The target is an Acidobacteriota bacterium's NIF system FeS cluster assembly NifU N-terminal domain-containing protein.

Target sequence: MNQYSETFLDHYRRPRNLGDLVDSDAVAIVHNEICGDVLRVAIAVEPDTEAERRRIIAIRFKAYGCAATIAVASVISEMVVGTRVADIDRIDDDDVVAALDGLPAGRIHAVVLGRAALREAIAQLS

Starting nanobody, numbered sequentially: EVQLVESGGGLVQAGGSLRLSCVASGITIANHWMAWYRQPPGNERDWVATIGDGTIKYADSVKGRFTVSRDNAKNTLYLQMNSLEPEDTATYYCWDEKNKIWGQGTLVTVSS

Here is the predicted structure of the unmutated complex.
């Protein structure tokens, strides 16, 4: 039975940080080529801070896909603010699933997509 | 003219409280990503807190003691600082991500 937690449903129904980030420091668009889900993530980092120490200070996303893609992007967007770019990989799949109070195994593709979008955006930072 | 102006700093004894204000003019700050930073004397600027549209995050050193909030009607960002310690002594700055602007800063001095 693939039932979603109340936390998941909250993030799906009221996604945090949805939209555009004007004059962002990096933007990535990633696709799940099998299911057609698309996720666009825009980030900004701390101004005037060394690359090794700078934090993600702002984020916005747009998602085109299933409820899981929206909910996952929403929760990732909250988890990463305040995190140093250098430390972003400490947030793993299990952390995202736990932040949603569970996620059906058939929906893990949404976590993979969300983390991929974030990594791609970070890779574009100068 | 776009400006951020901080106020509310001053001298306070350890254990005390202050509320800082950051008033924006020339822009509307609703739903902006904004942050509070502080620069202790002779030290690098430190991140304190960030607020977005529904997301609020704090540095570990201030969690449970500081609260950030925003009043859209007054176009003002606040930092409520409780249980102040001498290590909180710094010039406090607000920052607006969308416009990439800093305020001028307000000095907080916490005496033992």

Every structure and every effect on binding described here comes from computation, not experiment.

## Design 1

What does Lys100Leu do in the nanobody's CDR3?

Result: The mutant is far less likely to bind, by the model. Lys100 hydrogen-bonds to the backbone of target Asp23, which a leucine side chain cannot do. No reliable binding arrangement emerges, and the starting sequence remains the baseline.

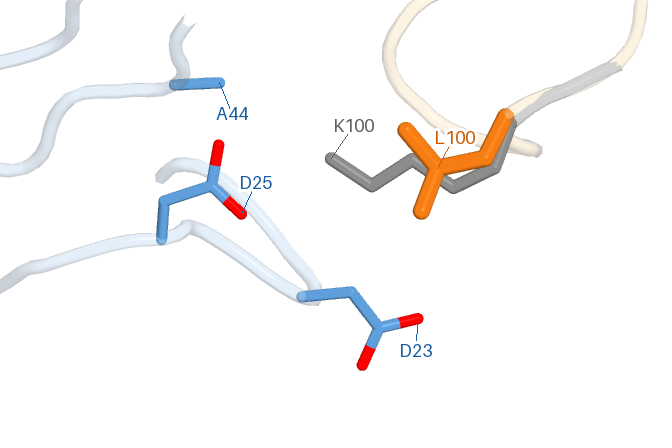
Lys100Leu, overlaid on the earlier pose near target Asp23, Asp25 and Ala44, with the old side chain gray, the new one orange and target residues blue. Only one of the repeated predictions is pictured each time, with dashes for its possible hydrogen bonds; the discussion ignores those that don't recur across predictions.

## Design 2

How does Trp33Phe, in CDR1, fare?

Result: It is predicted to boost binding and becomes the baseline. Tryptophan lies against target Asn17, Ala58, Ile59 and Val81 and hydrogen-bonds to the Ile59 backbone. Phenylalanine gives up that bond and rests on Ala58 and Arg60, while the binder's Trp47 and Thr50 lose contact with target Ile57. The smaller ring may fit more easily, but the contacts alone do not explain the gain.

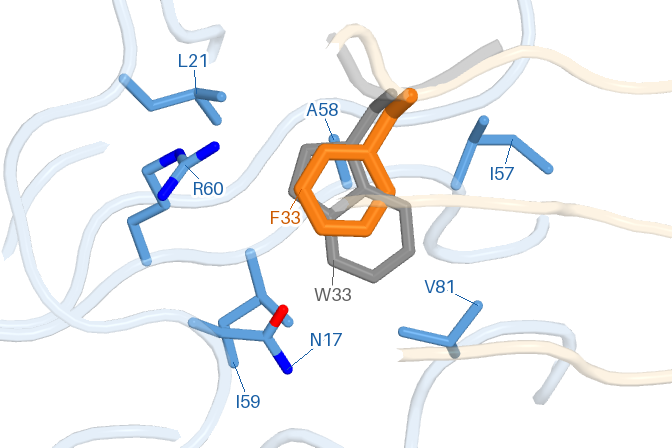
Trp33Phe beside target Asn17, Ala58, Ile59, Arg60 and Val81.

## Design 3

What follows from Asn31Lys, also in CDR1?

Result: Predicted binding is about the same, and the baseline stays. Both residues hydrogen-bond to target Arg60 through their own backbone, so the side chain probably matters little.

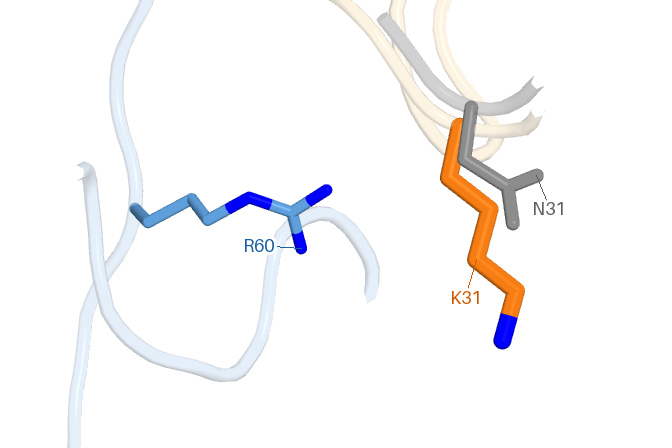
Asn31Lys beside target Arg60.

## Design 4

What happens with Glu97Gln in CDR3?

Result: This design is predicted to bind more tightly and is carried forward. Glutamine keeps glutamate's packing on target Ala44 and Ala58, reaches Leu21, and hydrogen-bonds to the backbone of Val22 and Asp23. Unlike a carboxylate, its amide can donate to backbone carbonyls, and it brings no negative charge toward Asp23, which plausibly explains the gain. The binder's Phe33, Thr50 and Lys98 also gain contact with target Leu21, Ile57 and Val22, respectively.

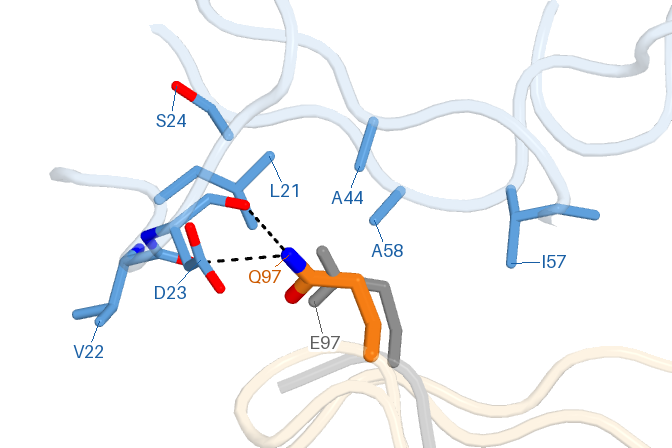
Glu97Gln among target Leu21, Val22, Asp23, Ala44 and Ala58.

## Design 5

What is the effect of Gly54Asp in CDR2?

Result: It gives a better predicted binder, the new baseline. Glycine only grazes target Glu78, whereas aspartate packs against target Arg16. Opposite charges may help, although no salt bridge is seen.

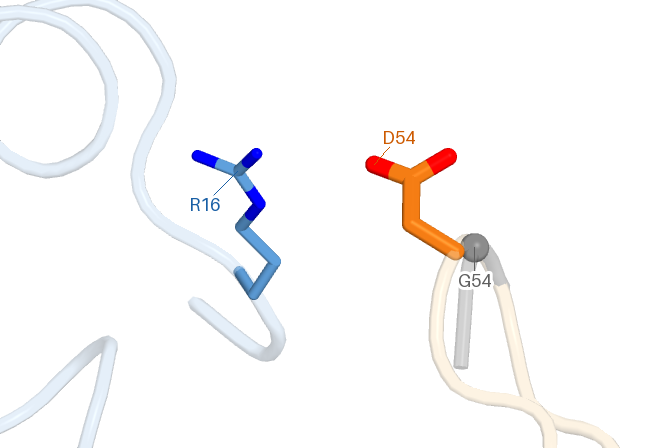
Gly54Asp beside target Arg16.

## Design 6

How does Phe33Gln + Thr50Ile + Thr55Ser, spanning CDR1 and CDR2, compare?

Result: The combination is predicted to bind much more weakly and is dropped. Gln33 hydrogen-bonds to the backbone of target Ile57 and keeps Ala58, but loses the ring's packing on Leu21, Ile59 and Arg60. Ile50 meets target Ile57 and Val81 as threonine does. Ser55 lacks threonine's hydrogen bond to target Asn17 and its contact with Val81. Lost packing is a likely cause, but no single mutation can be blamed.

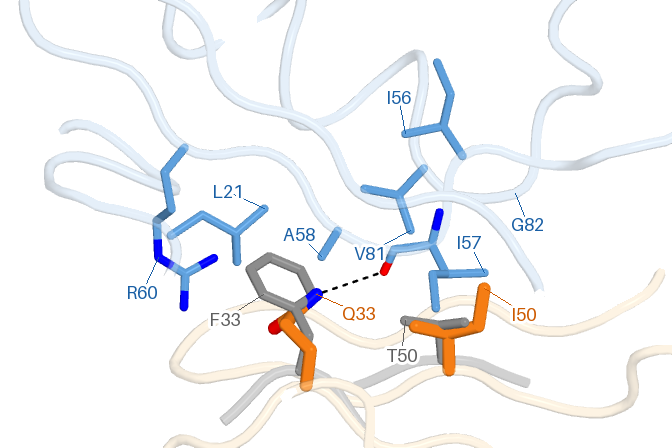
Phe33Gln and Thr50Ile near target Leu21, Ile57, Ala58, Arg60 and Val81.

## Design 7

What does Ala30Gly do in CDR1?

Result: Predicted binding is essentially unchanged, so alanine stays. Neither residue makes lasting contact with the target.

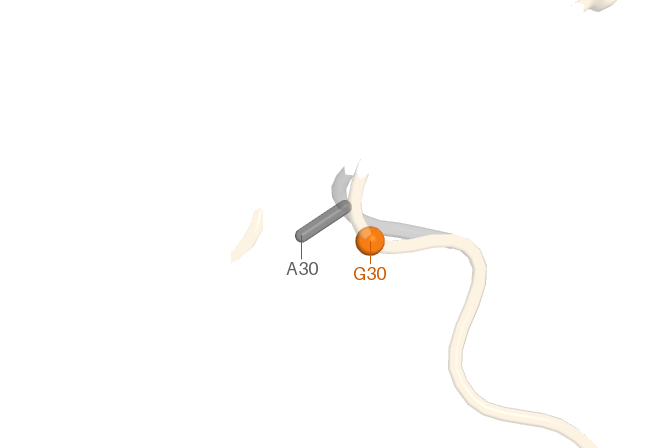
Ala30Gly, with no target residue close enough to draw.

## Design 8

What comes of Asn31Ser + Asp53Tyr + Lys100Asn, one mutation in each CDR?

Result: By the model, this design is much less likely to bind, and it is set aside. In the baseline, Asn31 bonds through its backbone to target Arg60, Asp53 brushes that arginine, and Lys100 binds target Asp23 and forms a salt bridge with Asp25. The mutant cannot be placed with confidence. Losing the lysine would fit design 1, though the other mutations may contribute.

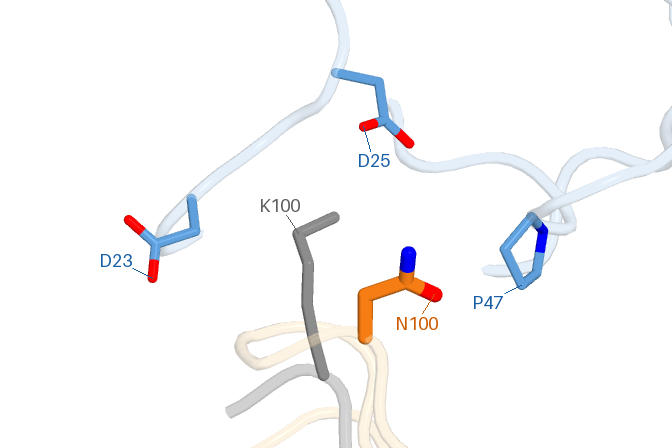
Lys100Asn with target Asp23, Asp25 and Pro47.

## Design 9

How does CDR3 respond to Gln97Tyr + Lys98Gln + Lys100Arg?

Result: The set is predicted to diminish binding sharply, and the baseline holds. Tyr97 keeps glutamine's contacts and adds a hydrogen bond to the backbone of target Ser24. Arg100 retains the hydrogen bond to target Asp23 and the salt bridge with Asp25, but not the packing on Asp23. Gln98 loses target Val22. These modest changes do not readily account for so large a drop.

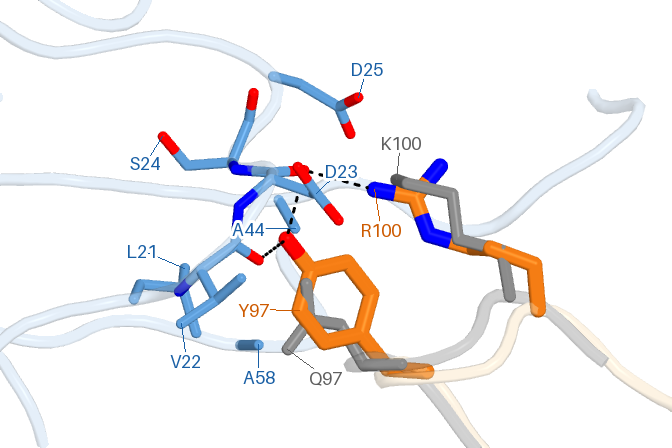
Gln97Tyr and Lys100Arg near target Leu21, Val22, Asp23, Ser24 and Asp25.

## Design 10

What does Phe33Ile do in CDR1?

Result: It makes a far poorer predicted binder and is not kept. Isoleucine touches only target Ala58, leaving Leu21, Ile59 and Arg60. The binder's Asn31 also loses its bond to target Arg60, and its Trp47 and Thr50 lose target Ile57. A new salt bridge from binder Asp46 to target Arg55 does not compensate. A short, branched side chain seems unable to cover what the flat ring covers.

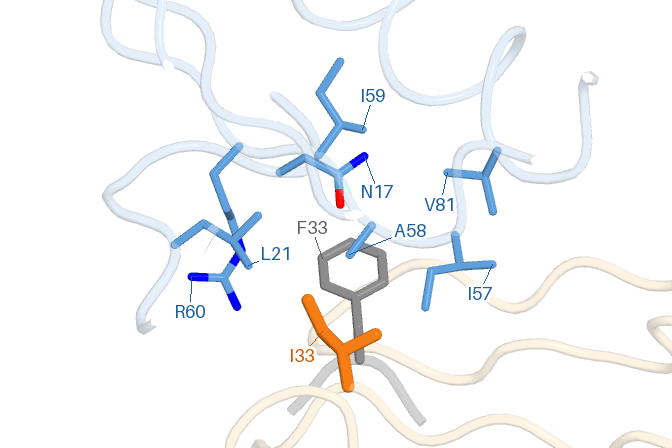
Phe33Ile near target Leu21, Ile57, Ala58, Ile59 and Arg60.

## Design 11

What about Phe33Met at the same position?

Result: The mutant is predicted to bind far more weakly, so phenylalanine stays. Methionine likewise keeps only target Ala58, and the binder's Thr55 and Gln97 lose target Val81 and Ala58, respectively. Hydrophobicity alone appears insufficient here, which points to the ring's shape.

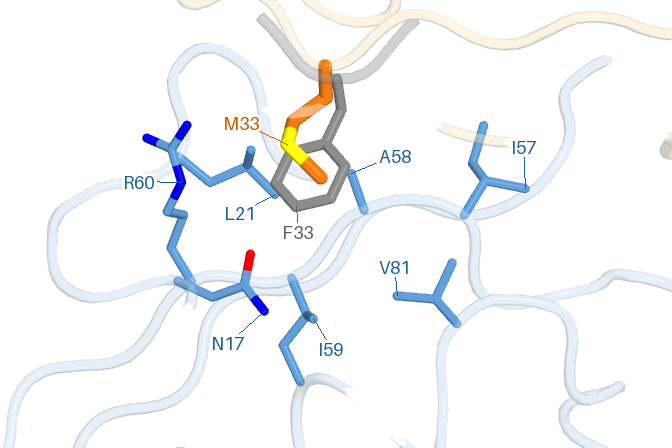
Phe33Met near target Leu21, Ala58, Ile59 and Arg60.

## Design 12

How does Lys57Ser + Gln97Val + Lys100Asn, in CDR2 and CDR3, fare?

Result: It is predicted to diminish binding greatly and is discarded. Ser57 still meets target Val81 but loses lysine's hydrogen bond to the Glu78 backbone. Val97 cannot make glutamine's bonds to target Val22 and Asp23, and scarcely reaches Ala44 and Ala58. Asn100 leaves target Asp23 and Asp25 and merely skims Pro47. Shortening these polar anchors together probably explains the loss, though their shares are unknown.

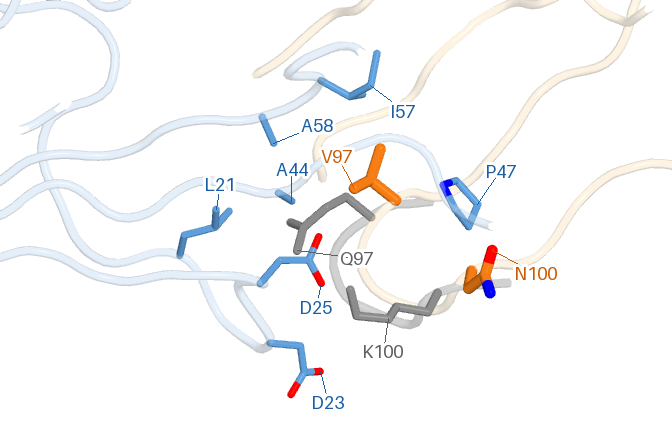
Gln97Val and Lys100Asn near target Leu21, Asp23, Asp25, Ala44, Pro47 and Ala58.

## Design 13

What is the effect of Asn31Gly + Lys98Arg + Asn99Ser, in CDR1 and CDR3?

Result: This design is more likely to bind, by the model, and all three mutations join the baseline. Gly31 keeps the backbone bond to target Arg60, Arg98 rests on target Val22 as lysine does, and position 99 has no persistent contact before or after. The contacts neither explain the gain nor single out a mutation.

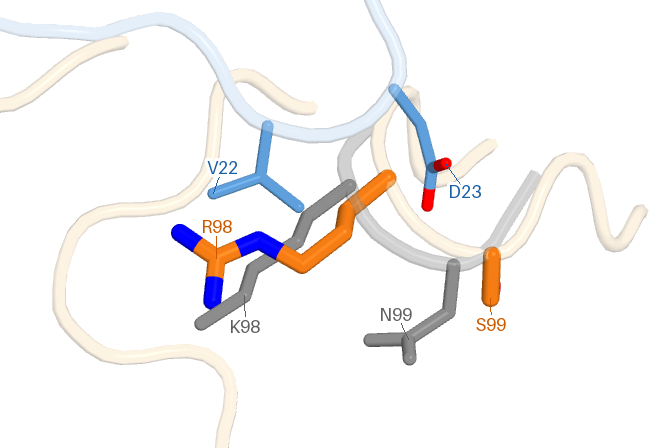
Lys98Arg and Asn99Ser near target Val22 and Asp23.

## Design 14

What happens with Asp53Ser in CDR2?

Result: It is a comparable predicted binder, and aspartate stays. In the current baseline, Asp53 forms a salt bridge with target Arg60. Serine substitutes a hydrogen bond, suggesting that a small polar partner is enough.

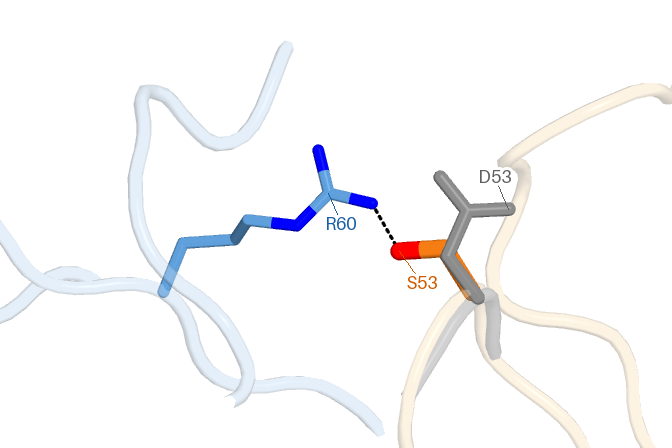
Asp53Ser beside target Arg60.

## Design 15

What does Lys100Leu do in the current baseline's CDR3?

Result: It again gives a far poorer predicted binder and is dropped. Leucine can supply neither the hydrogen bond to the backbone of target Asp23 nor the salt bridge with Asp25, and the model finds no dependable placement. This acidic patch seems to be an essential anchor.

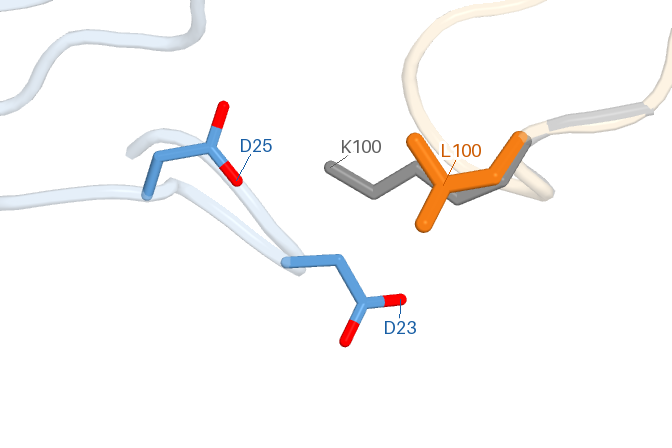
Lys100Leu, overlaid on the earlier pose near target Asp23 and Asp25.

## Design 16

How does Thr55Ile, in CDR2, compare?

Result: It is predicted to bind about as tightly, and threonine stays. Isoleucine gives up the hydrogen bond to target Asn17, keeps Val81 and adds packing on Glu78. The binder's Lys57 also gains a bond to the backbone of target Val81. The gains and the loss may roughly cancel.

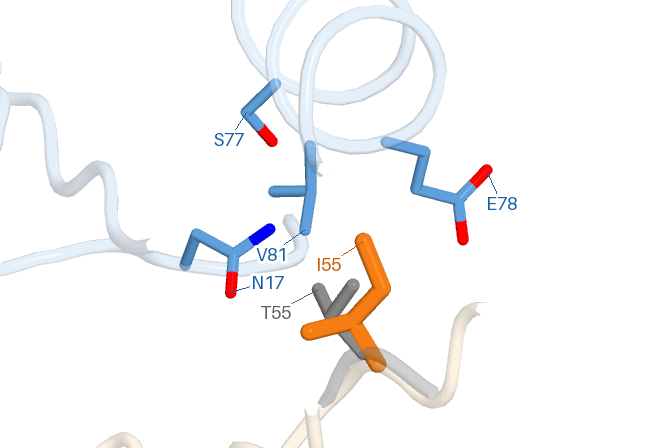
Thr55Ile near target Asn17, Ser77, Glu78 and Val81.

## Design 17

What comes of Phe33Trp + Gln97Trp + Arg98Gln, in CDR1 and CDR3?

Result: The design is predicted to bind more weakly and is not kept. Trp33 gains target Asn17, Ile57 and Val81 but loses Leu21 and Arg60. Trp97 packs on target Leu21, Asp23, Ser24 and Ala44 without glutamine's hydrogen bonds, and Gln98 leaves Val22. The binder's Gly31 and Lys100 also lose their bonds to the target. The bulky rings may displace these neighbors, though no mutation is tested alone here.

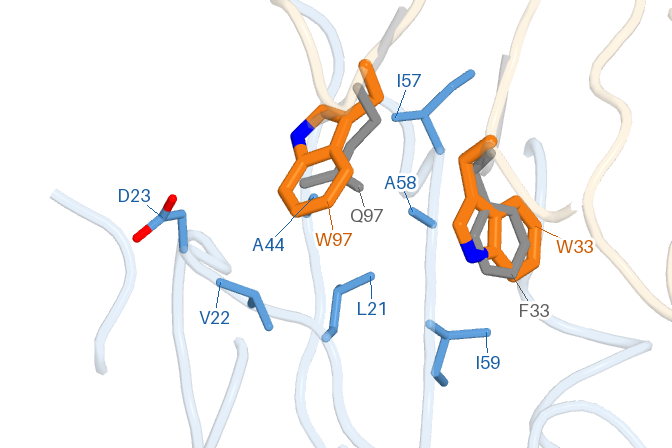
Gln97Trp and Phe33Trp near target Leu21, Val22, Asp23, Ala44, Ile57, Ala58 and Ile59.

## What the predictions favor

The best overall is design 13, which carries Asn31Gly + Trp33Phe + Gly54Asp + Glu97Gln + Lys98Arg + Asn99Ser. It is predicted to bind far more tightly than the starting nanobody, with a confidently modelled interface.

Final sequence: EVQLVESGGGLVQAGGSLRLSCVASGITIAGHFMAWYRQPPGNERDWVATIGDDTIKYADSVKGRFTVSRDNAKNTLYLQMNSLEPEDTATYYCWDQRSKIWGQGTLVTVSS

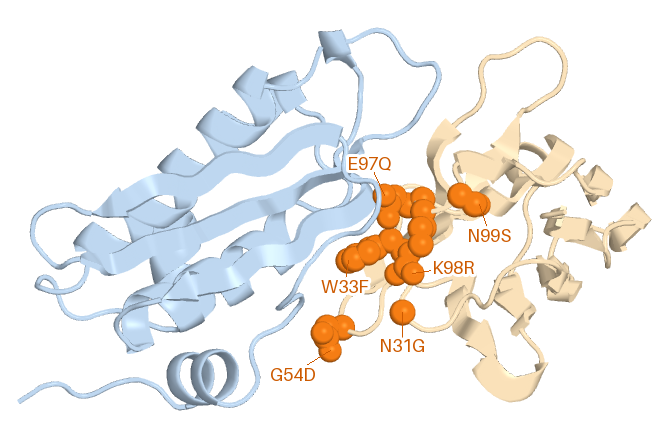
The final complex, with the target pale blue, the binder pale orange and side chains that differ from the start as orange spheres.

What does this target want from a binder? The predictions favor phenylalanine at binder position 33, covering target Leu21, Ala58, Ile59 and Arg60. At 97 they favor glutamine, a neutral donor to the backbone of target Val22 and Asp23. At 100 they favor lysine, facing target Asp23 and Asp25, and at 54 aspartate, beside target Arg16.

Framework residues also contribute, though none is varied. The binder's Tyr37 bonds to target Glu46, its Glu44 pairs with target Arg53, its Trp47 covers target Arg55, Ile57 and Gly82, and its Trp95 and Trp102 rest on target Pro47. Binder positions 30, 31, 53 and 55 tolerate the single mutations tried.

The predictions argue against leucine at 100, isoleucine or methionine at 33, and, less strongly, tryptophan at 33 or glutamate at 97. Aromatics or valine at 97, glutamine at 33 or 98, and asparagine or arginine at 100 appear only in poorer predicted combinations, so they warrant caution even though their individual effects are unknown.